Interviewer: What is the target?

Designer: Small ribosomal subunit protein bS18 from Actinomycetota. The binder is a nanobody, numbered sequentially along its chain. All structures and binding effects here are model predictions, and experiments might show otherwise.

Interviewer: The target sequence is MTRRVPNRRRRRPKGPKTIRKRPCPGCSQMKCDNTKVPYVDYKELDTLGRFISERGKIRSRRVTGACAQYQRRVAIAIKNAREMALLPYTKSPR

The starting nanobody is DVQLQASGGGSVQAGGSLRLSCVASQNIDSFLFMGWYRQVPGSQRERVALITDYNTLYAGSVEGRFTISRDNAKNSIYLQMNNLKPEDSAVYYCRAYSGREYWGQGTQVTVSS

In silico complex, binder last:
Amino acid sequence: MTRRVPNRRRRRPKGPKTIRKRPCPGCSQMKCDNTKVPYVDYKELDTLGRFISERGKIRSRRVTGACAQYQRRVAIAIKNAREMALLPYTKSPR
Amino acid sequence: DVQLQASGGGSVQAGGSLRLSCVASQNIDSFLFMGWYRQVPGSQRERVALITDYNTLYAGSVEGRFTISRDNAKNSIYLQMNNLKPEDSAVYYCRAYSGREYWGQGTQVTVSS
């Protein structure tokens, strides 16, 4: 008679194939050599903006994917930008 | 969603002036920064000017000639472009950033010799 559709949807392969750890945005490597971490200019708001939240807080490394040294350099640059009134210390939510 | 409407482009002789406007669909005081970018065909979009709550930044090539400003009551930013040069010819885009970026449509600026 009629064939039933017998199979439930198969489990998708758990694939890191579509989930990827990103290289460090500073050195472009999965694990940075400290000597290759670039200088961060406090006036490059395009770069710094990717490291701050809507509330103006510096995002954690889990979110940014930056190595420890690059994250530190970006954080220093953000603090300098705040002192120069280019970025806020805090921002009200929208 | 945030919408940005850019306008004010056109054609002008070298040495002339134009004023670009960008109107946002929400209060612009919620953005971390806004700005103007430009792009010529075949090139990457380049930053022209940024404005924050307290300060402005300019590309070196436009400093002294261009002035970015904002009017929070009108949810708008502006770019006053003076002493225009042929190399300023490009499509100009308005941008807003608040942890997520938003772009307006481009407005063409053409400066003839």

Where is the site?

Designer: It centers on target L45, A85 and L86, with acidic E44 and D46 on one flank and basic R59, K91 and R94 also involved. The best design so far serves as the template for each variant.

Interviewer: Tell me whether N55->Q in CDR2 affects binding. N55 hydrogen-bonds to the target's M84 backbone and rests against L86.

Designer: It seems to: predicted binding improves, and this becomes the template. Glutamine keeps those contacts and adds target A85, probably through its extra length, though binder L57 loses target K43.

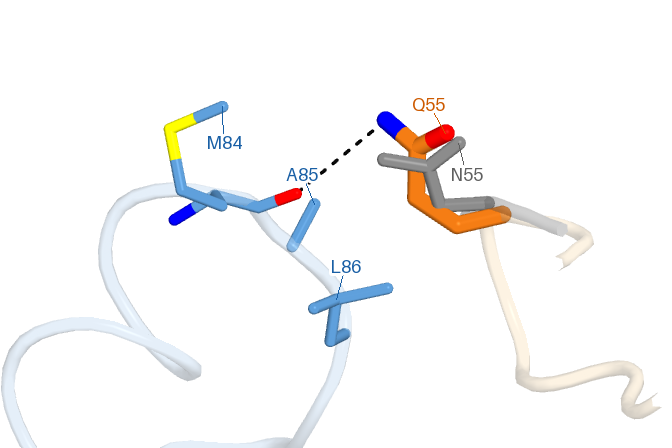
N55->Q beside target M84, A85 and L86, with the old side chain gray, the new orange and target residues blue. In every panel, a dashed line is a polar contact in that particular model; the text goes by what most predictions agree on, which may be fewer bonds.

Interviewer: What's the likely effect of Y97->R in CDR3? Y97 lies against target G49 and hydrogen-bonds to its backbone.

Designer: Likely a large gain, so it is carried forward. Arginine keeps the G49 contacts and adds target R50, while binder L32 loses target K91. It also brings like charge near target R59, so the contacts don't readily explain the gain.

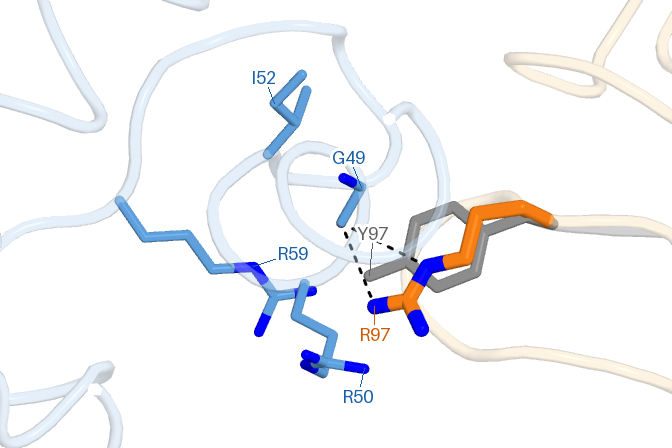
Y97->R with target G49, R50, I52 and R59.

Interviewer: What is the net effect of T52->N in CDR2? In this template, T52 bonds to the target's A85 backbone and leans on L86.

Designer: A large predicted loss. Asparagine hydrogen-bonds to both backbones but stops packing against L86. Threonine's compact, partly nonpolar shape may matter more than extra bonding.

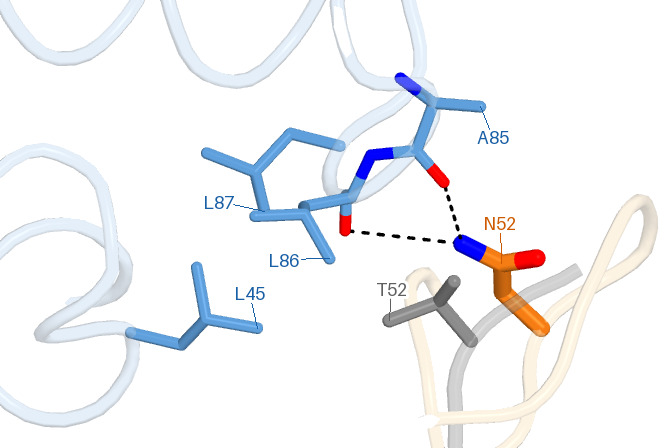
T52->N with target L45, A85, L86 and L87.

Interviewer: Do S30->E, F31->Q and L32->S together affect binding? In CDR1, S30 touches target P93 and R94, F31's backbone bonds to target K91, and L32 meets target I52 and P88.

Designer: They seem to: predicted binding weakens greatly, and the nanobody can't be placed reliably. Stripping hydrophobic side chains from the loop may be responsible, but no change is isolated.

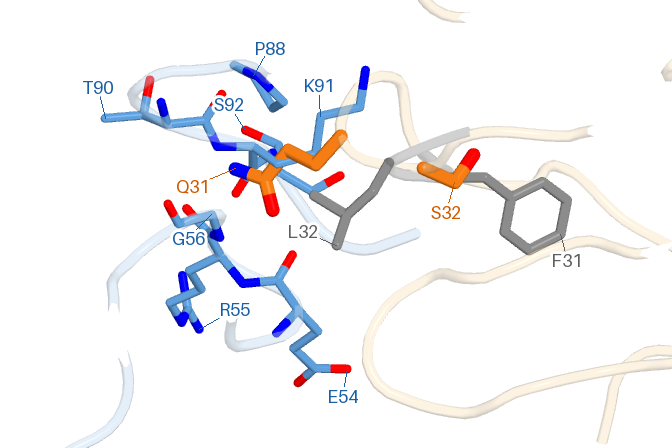
L32->S and F31->Q, laid onto the earlier pose, near target E54, P88 and K91.

Interviewer: What's the likely effect of S30->Y, F33->R and R97->E? S30 touches target P93 and R94, F33 target L45, and R97 target G49 and R50.

Designer: Likely a large loss, with no trustworthy binding arrangement. A charge facing hydrophobic L45 could be costly, though the changes can't be separated.

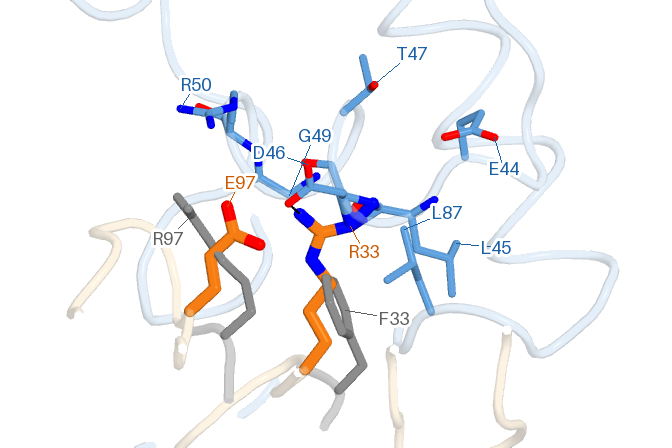
F33->R and R97->E near target L45, D46, G49 and R50.

Interviewer: And the net effect of E101->R? This CDR3 glutamate has no lasting target contact.

Designer: Essentially none is predicted, so the template stays. Arginine makes no lasting contact either, which probably explains why reversing the charge matters so little.

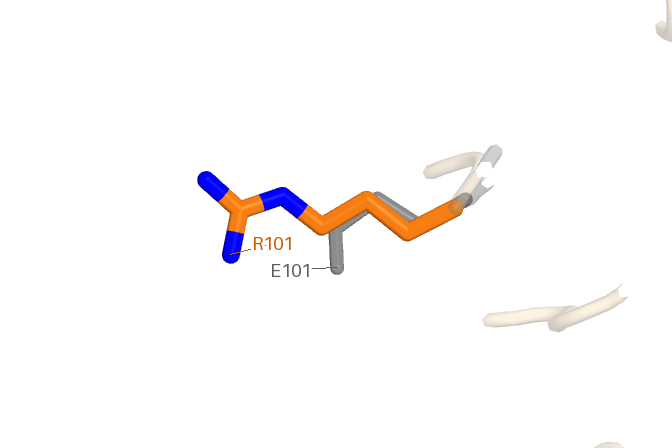
E101->R, with no target residue close enough to draw.

Interviewer: Tell me whether S98->I in CDR3 matters. S98 grazes target G49, I52 and E54.

Designer: It seems to: predicted binding weakens. Isoleucine only brushes E54. A branched hydrophobic group may suit that acidic neighbor poorly.

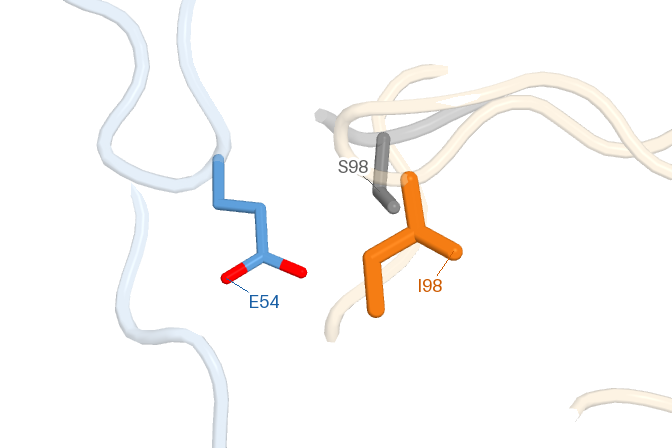
S98->I beside target E54.

Interviewer: What's the likely effect of L50->I in CDR2, where leucine sits against target L45?

Designer: Likely no real change, and it isn't kept. Isoleucine still meets L45, and binder F33 gains target L87. The similar hydrophobic side chains appear interchangeable here.

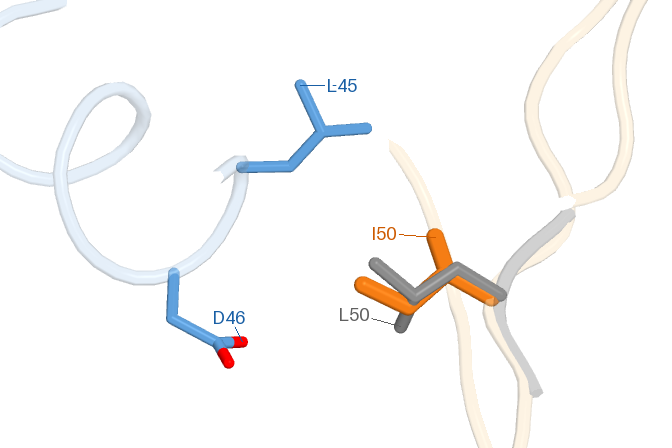
L50->I with target L45 and D46.

Interviewer: What is the net effect of Q55->Y? Q55 bonds to the target's M84 backbone and touches A85 and L86.

Designer: A predicted net loss. Tyrosine keeps only L86. Binder L32 and Y54 gain contacts around target L87, but binder L57 loses target L45 and L86. The ring may displace its neighbors.

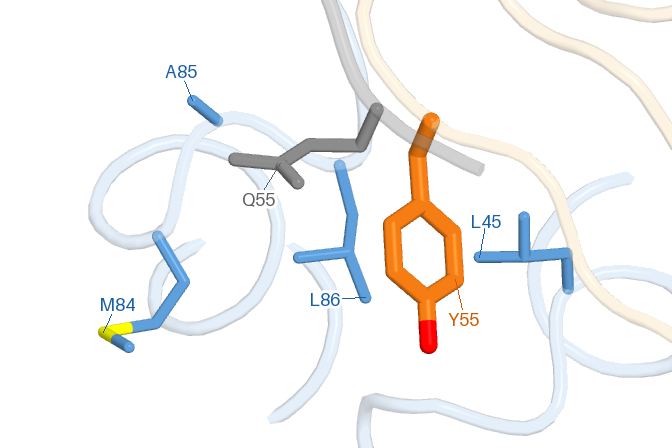
Q55->Y with target L45, M84, A85 and L86.

Interviewer: Does F33->L in CDR1 affect binding? F33 presses against target L45.

Designer: It seems to: predicted binding weakens sharply. Leucine still reaches L45, and binder L32 and Y54 gain target L87, but binder T52 and L57 lose target L86, and Q55 loses target A85. The larger ring may keep the surrounding interface seated.

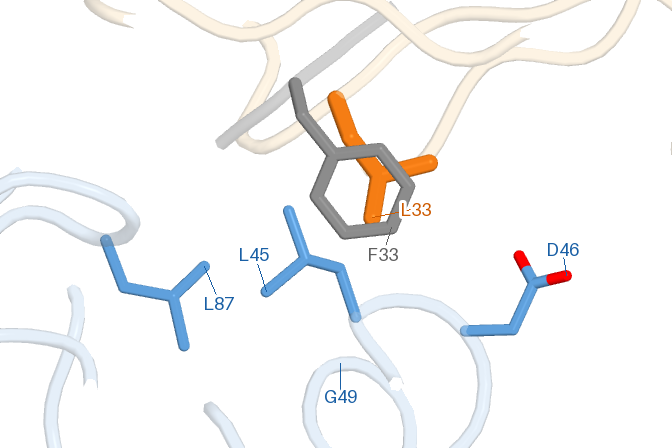
F33->L with target L45, D46, G49 and L87.

Interviewer: What's the likely effect of L50->I, R95->M and E101->R together? L50 touches target L45, R95 in CDR3 forms a salt bridge with target D46, and E101 has no stable partner.

Designer: Likely a gain, and all three enter the template. I50 keeps L45, while M95 and R101 only skim D46. Binder F33 gains target G49 and L87, and L32 regains target K91. Better packing may outweigh the lost salt bridge. The other changes were neutral alone, which hints at M95, but it could be the combination.

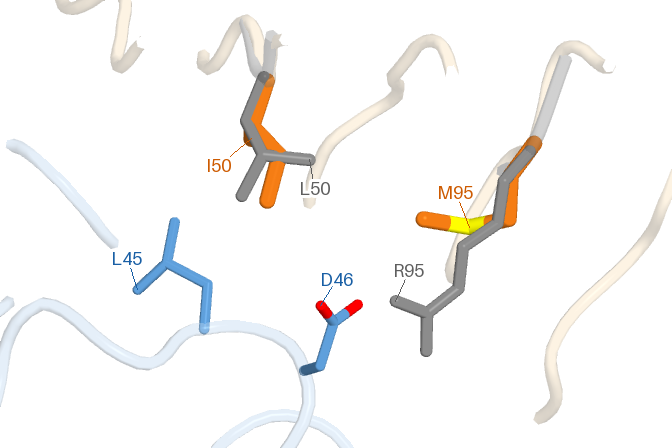
L50->I and R95->M with target L45 and D46.

Interviewer: What is the net effect of F31->L, Y54->V and L57->N? F31's backbone bonds to target K91, Y54 touches target A85, and L57 covers target L45 and L86.

Designer: A large predicted loss. L31 keeps its bond, but V54 hardly reaches A85 and N57 merely grazes target K43. Among other shifts, framework R47 loses its salt bridge to target D46. Reduced hydrophobic cover is a plausible shared cause.

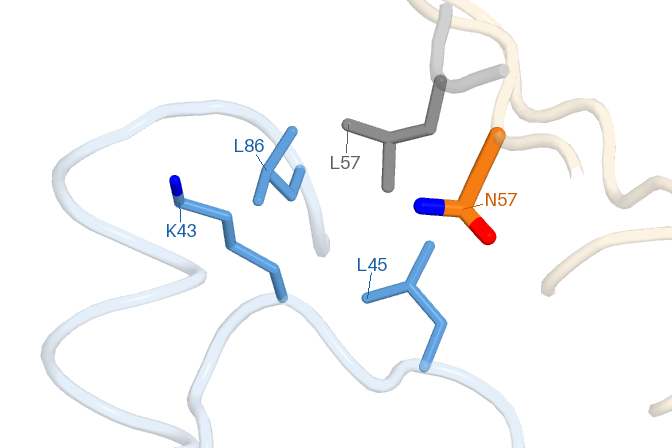
L57->N with target K43, L45 and L86.

Interviewer: Tell me whether R97->Y matters in this template. R97 bonds to and rests on target G49, near R59.

Designer: It seems to: predicted binding weakens greatly. Tyrosine bonds to the target's G49 and R50 backbones, yet binder I50 loses target L45 and T52 loses its bond to target A85. Arginine's flexibility may let the rest settle better.

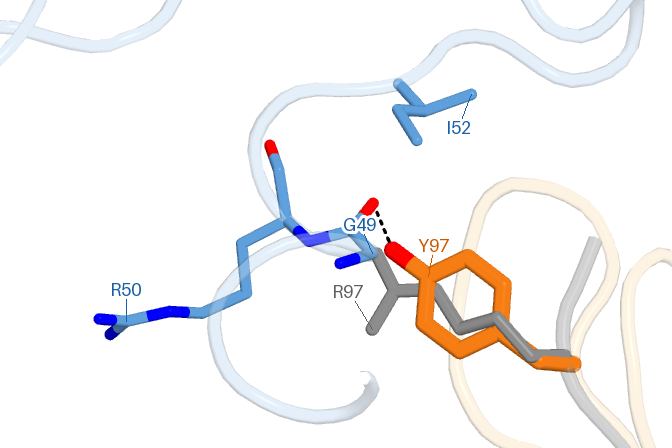
R97->Y with target G49, R50 and I52.

Interviewer: What's the likely effect of Q55->W, replacing the glutamine that meets target M84, A85 and L86?

Designer: Likely a loss. Tryptophan keeps those contacts, but binder T52 loses its bond to A85. As with tyrosine, a bulky ring may disturb nearby residues.

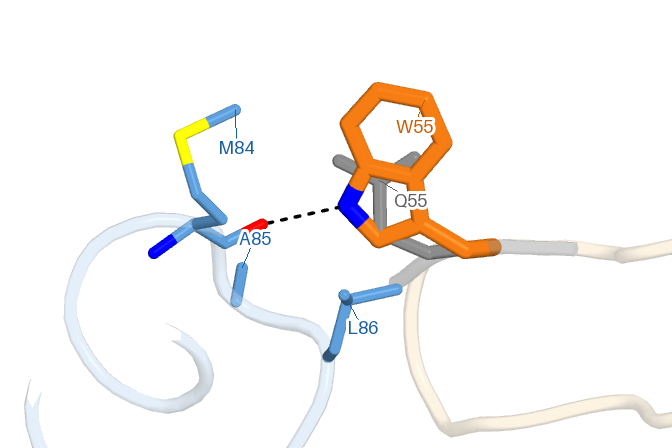
Q55->W with target M84, A85 and L86.

Interviewer: And the net effect of N27->S, L32->F and L57->F? N27 touches target R94, L32 target I52, P88 and K91, and L57 target L45 and L86.

Designer: A large predicted loss. F32 adds target E54 and G56, but S27 loses R94, F57 loses L45, and binder F33 loses target G49. The rings may fit poorly, though no single change can be blamed.

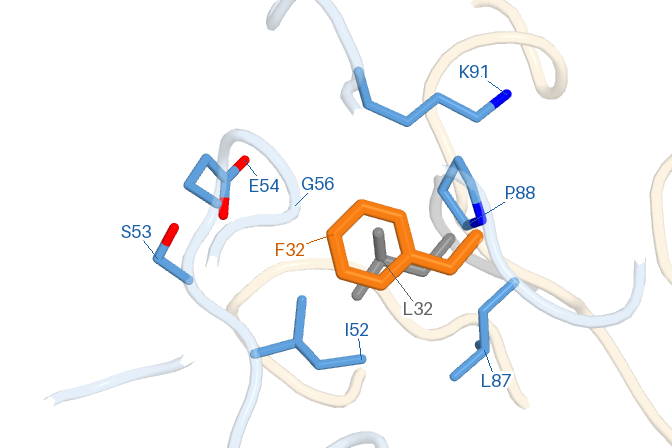
L32->F with target I52, E54, G56, P88 and K91.

Interviewer: Do N27->H, I50->V and T52->F affect binding? N27 meets target R94, I50 target L45, and T52 target A85 and L86.

Designer: They seem to: predicted binding falls steeply. H27 and V50 keep their partners. F52 touches L45 and L86 but lacks the A85 hydrogen bond, and binder F33, R47 and Y54 lose contacts. Crowding is possible, but the changes aren't separated.

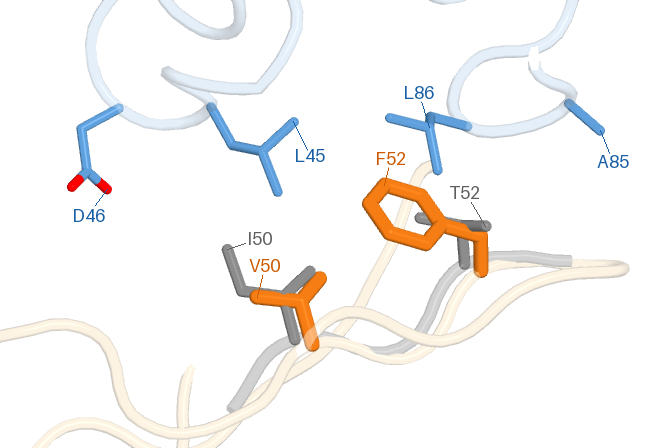
T52->F and I50->V with target L45, D46, A85 and L86.

Interviewer: Which design comes out best?

Designer: The one carrying L50->I, N55->Q, R95->M, Y97->R and E101->R. It is predicted to bind far better than the start, with a confidently modelled interface.

Its sequence is DVQLQASGGGSVQAGGSLRLSCVASQNIDSFLFMGWYRQVPGSQRERVAIITDYQTLYAGSVEGRFTISRDNAKNSIYLQMNNLKPEDSAVYYCMARSGRRYWGQGTQVTVSS

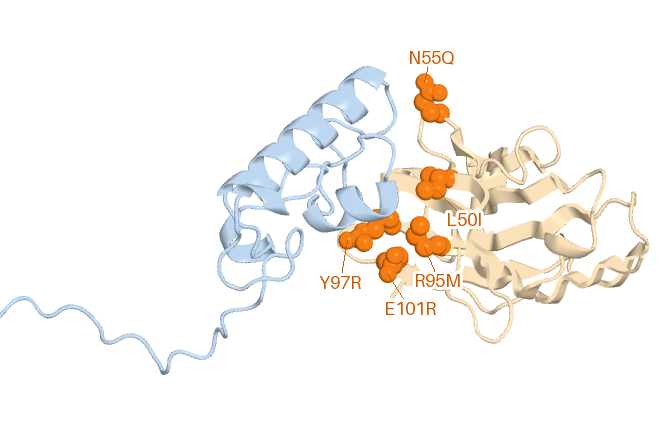
The final complex, target pale blue and binder pale orange, with side chains that differ from the start as orange spheres.

Interviewer: So what does this target want from a binder?

Designer: The predictions favor hydrophobic cover over target L45 and L86, from binder F33, leucine or isoleucine at 50, and probably L57. Binder T52 and Q55 combine packing with hydrogen bonds to the target backbone. Arginine is preferred to tyrosine at 97, and serine to isoleucine at 98.

The best model also retains framework Y37 and R47 against target D46, and binder L32 and D53 against target K91. The salt bridge from binder 95 appears dispensable, at least in combination.

The predictions argue against shrinking F33 to leucine, asparagine at 52, aromatic rings at 55, and making several of the binder's hydrophobic contact residues polar at once.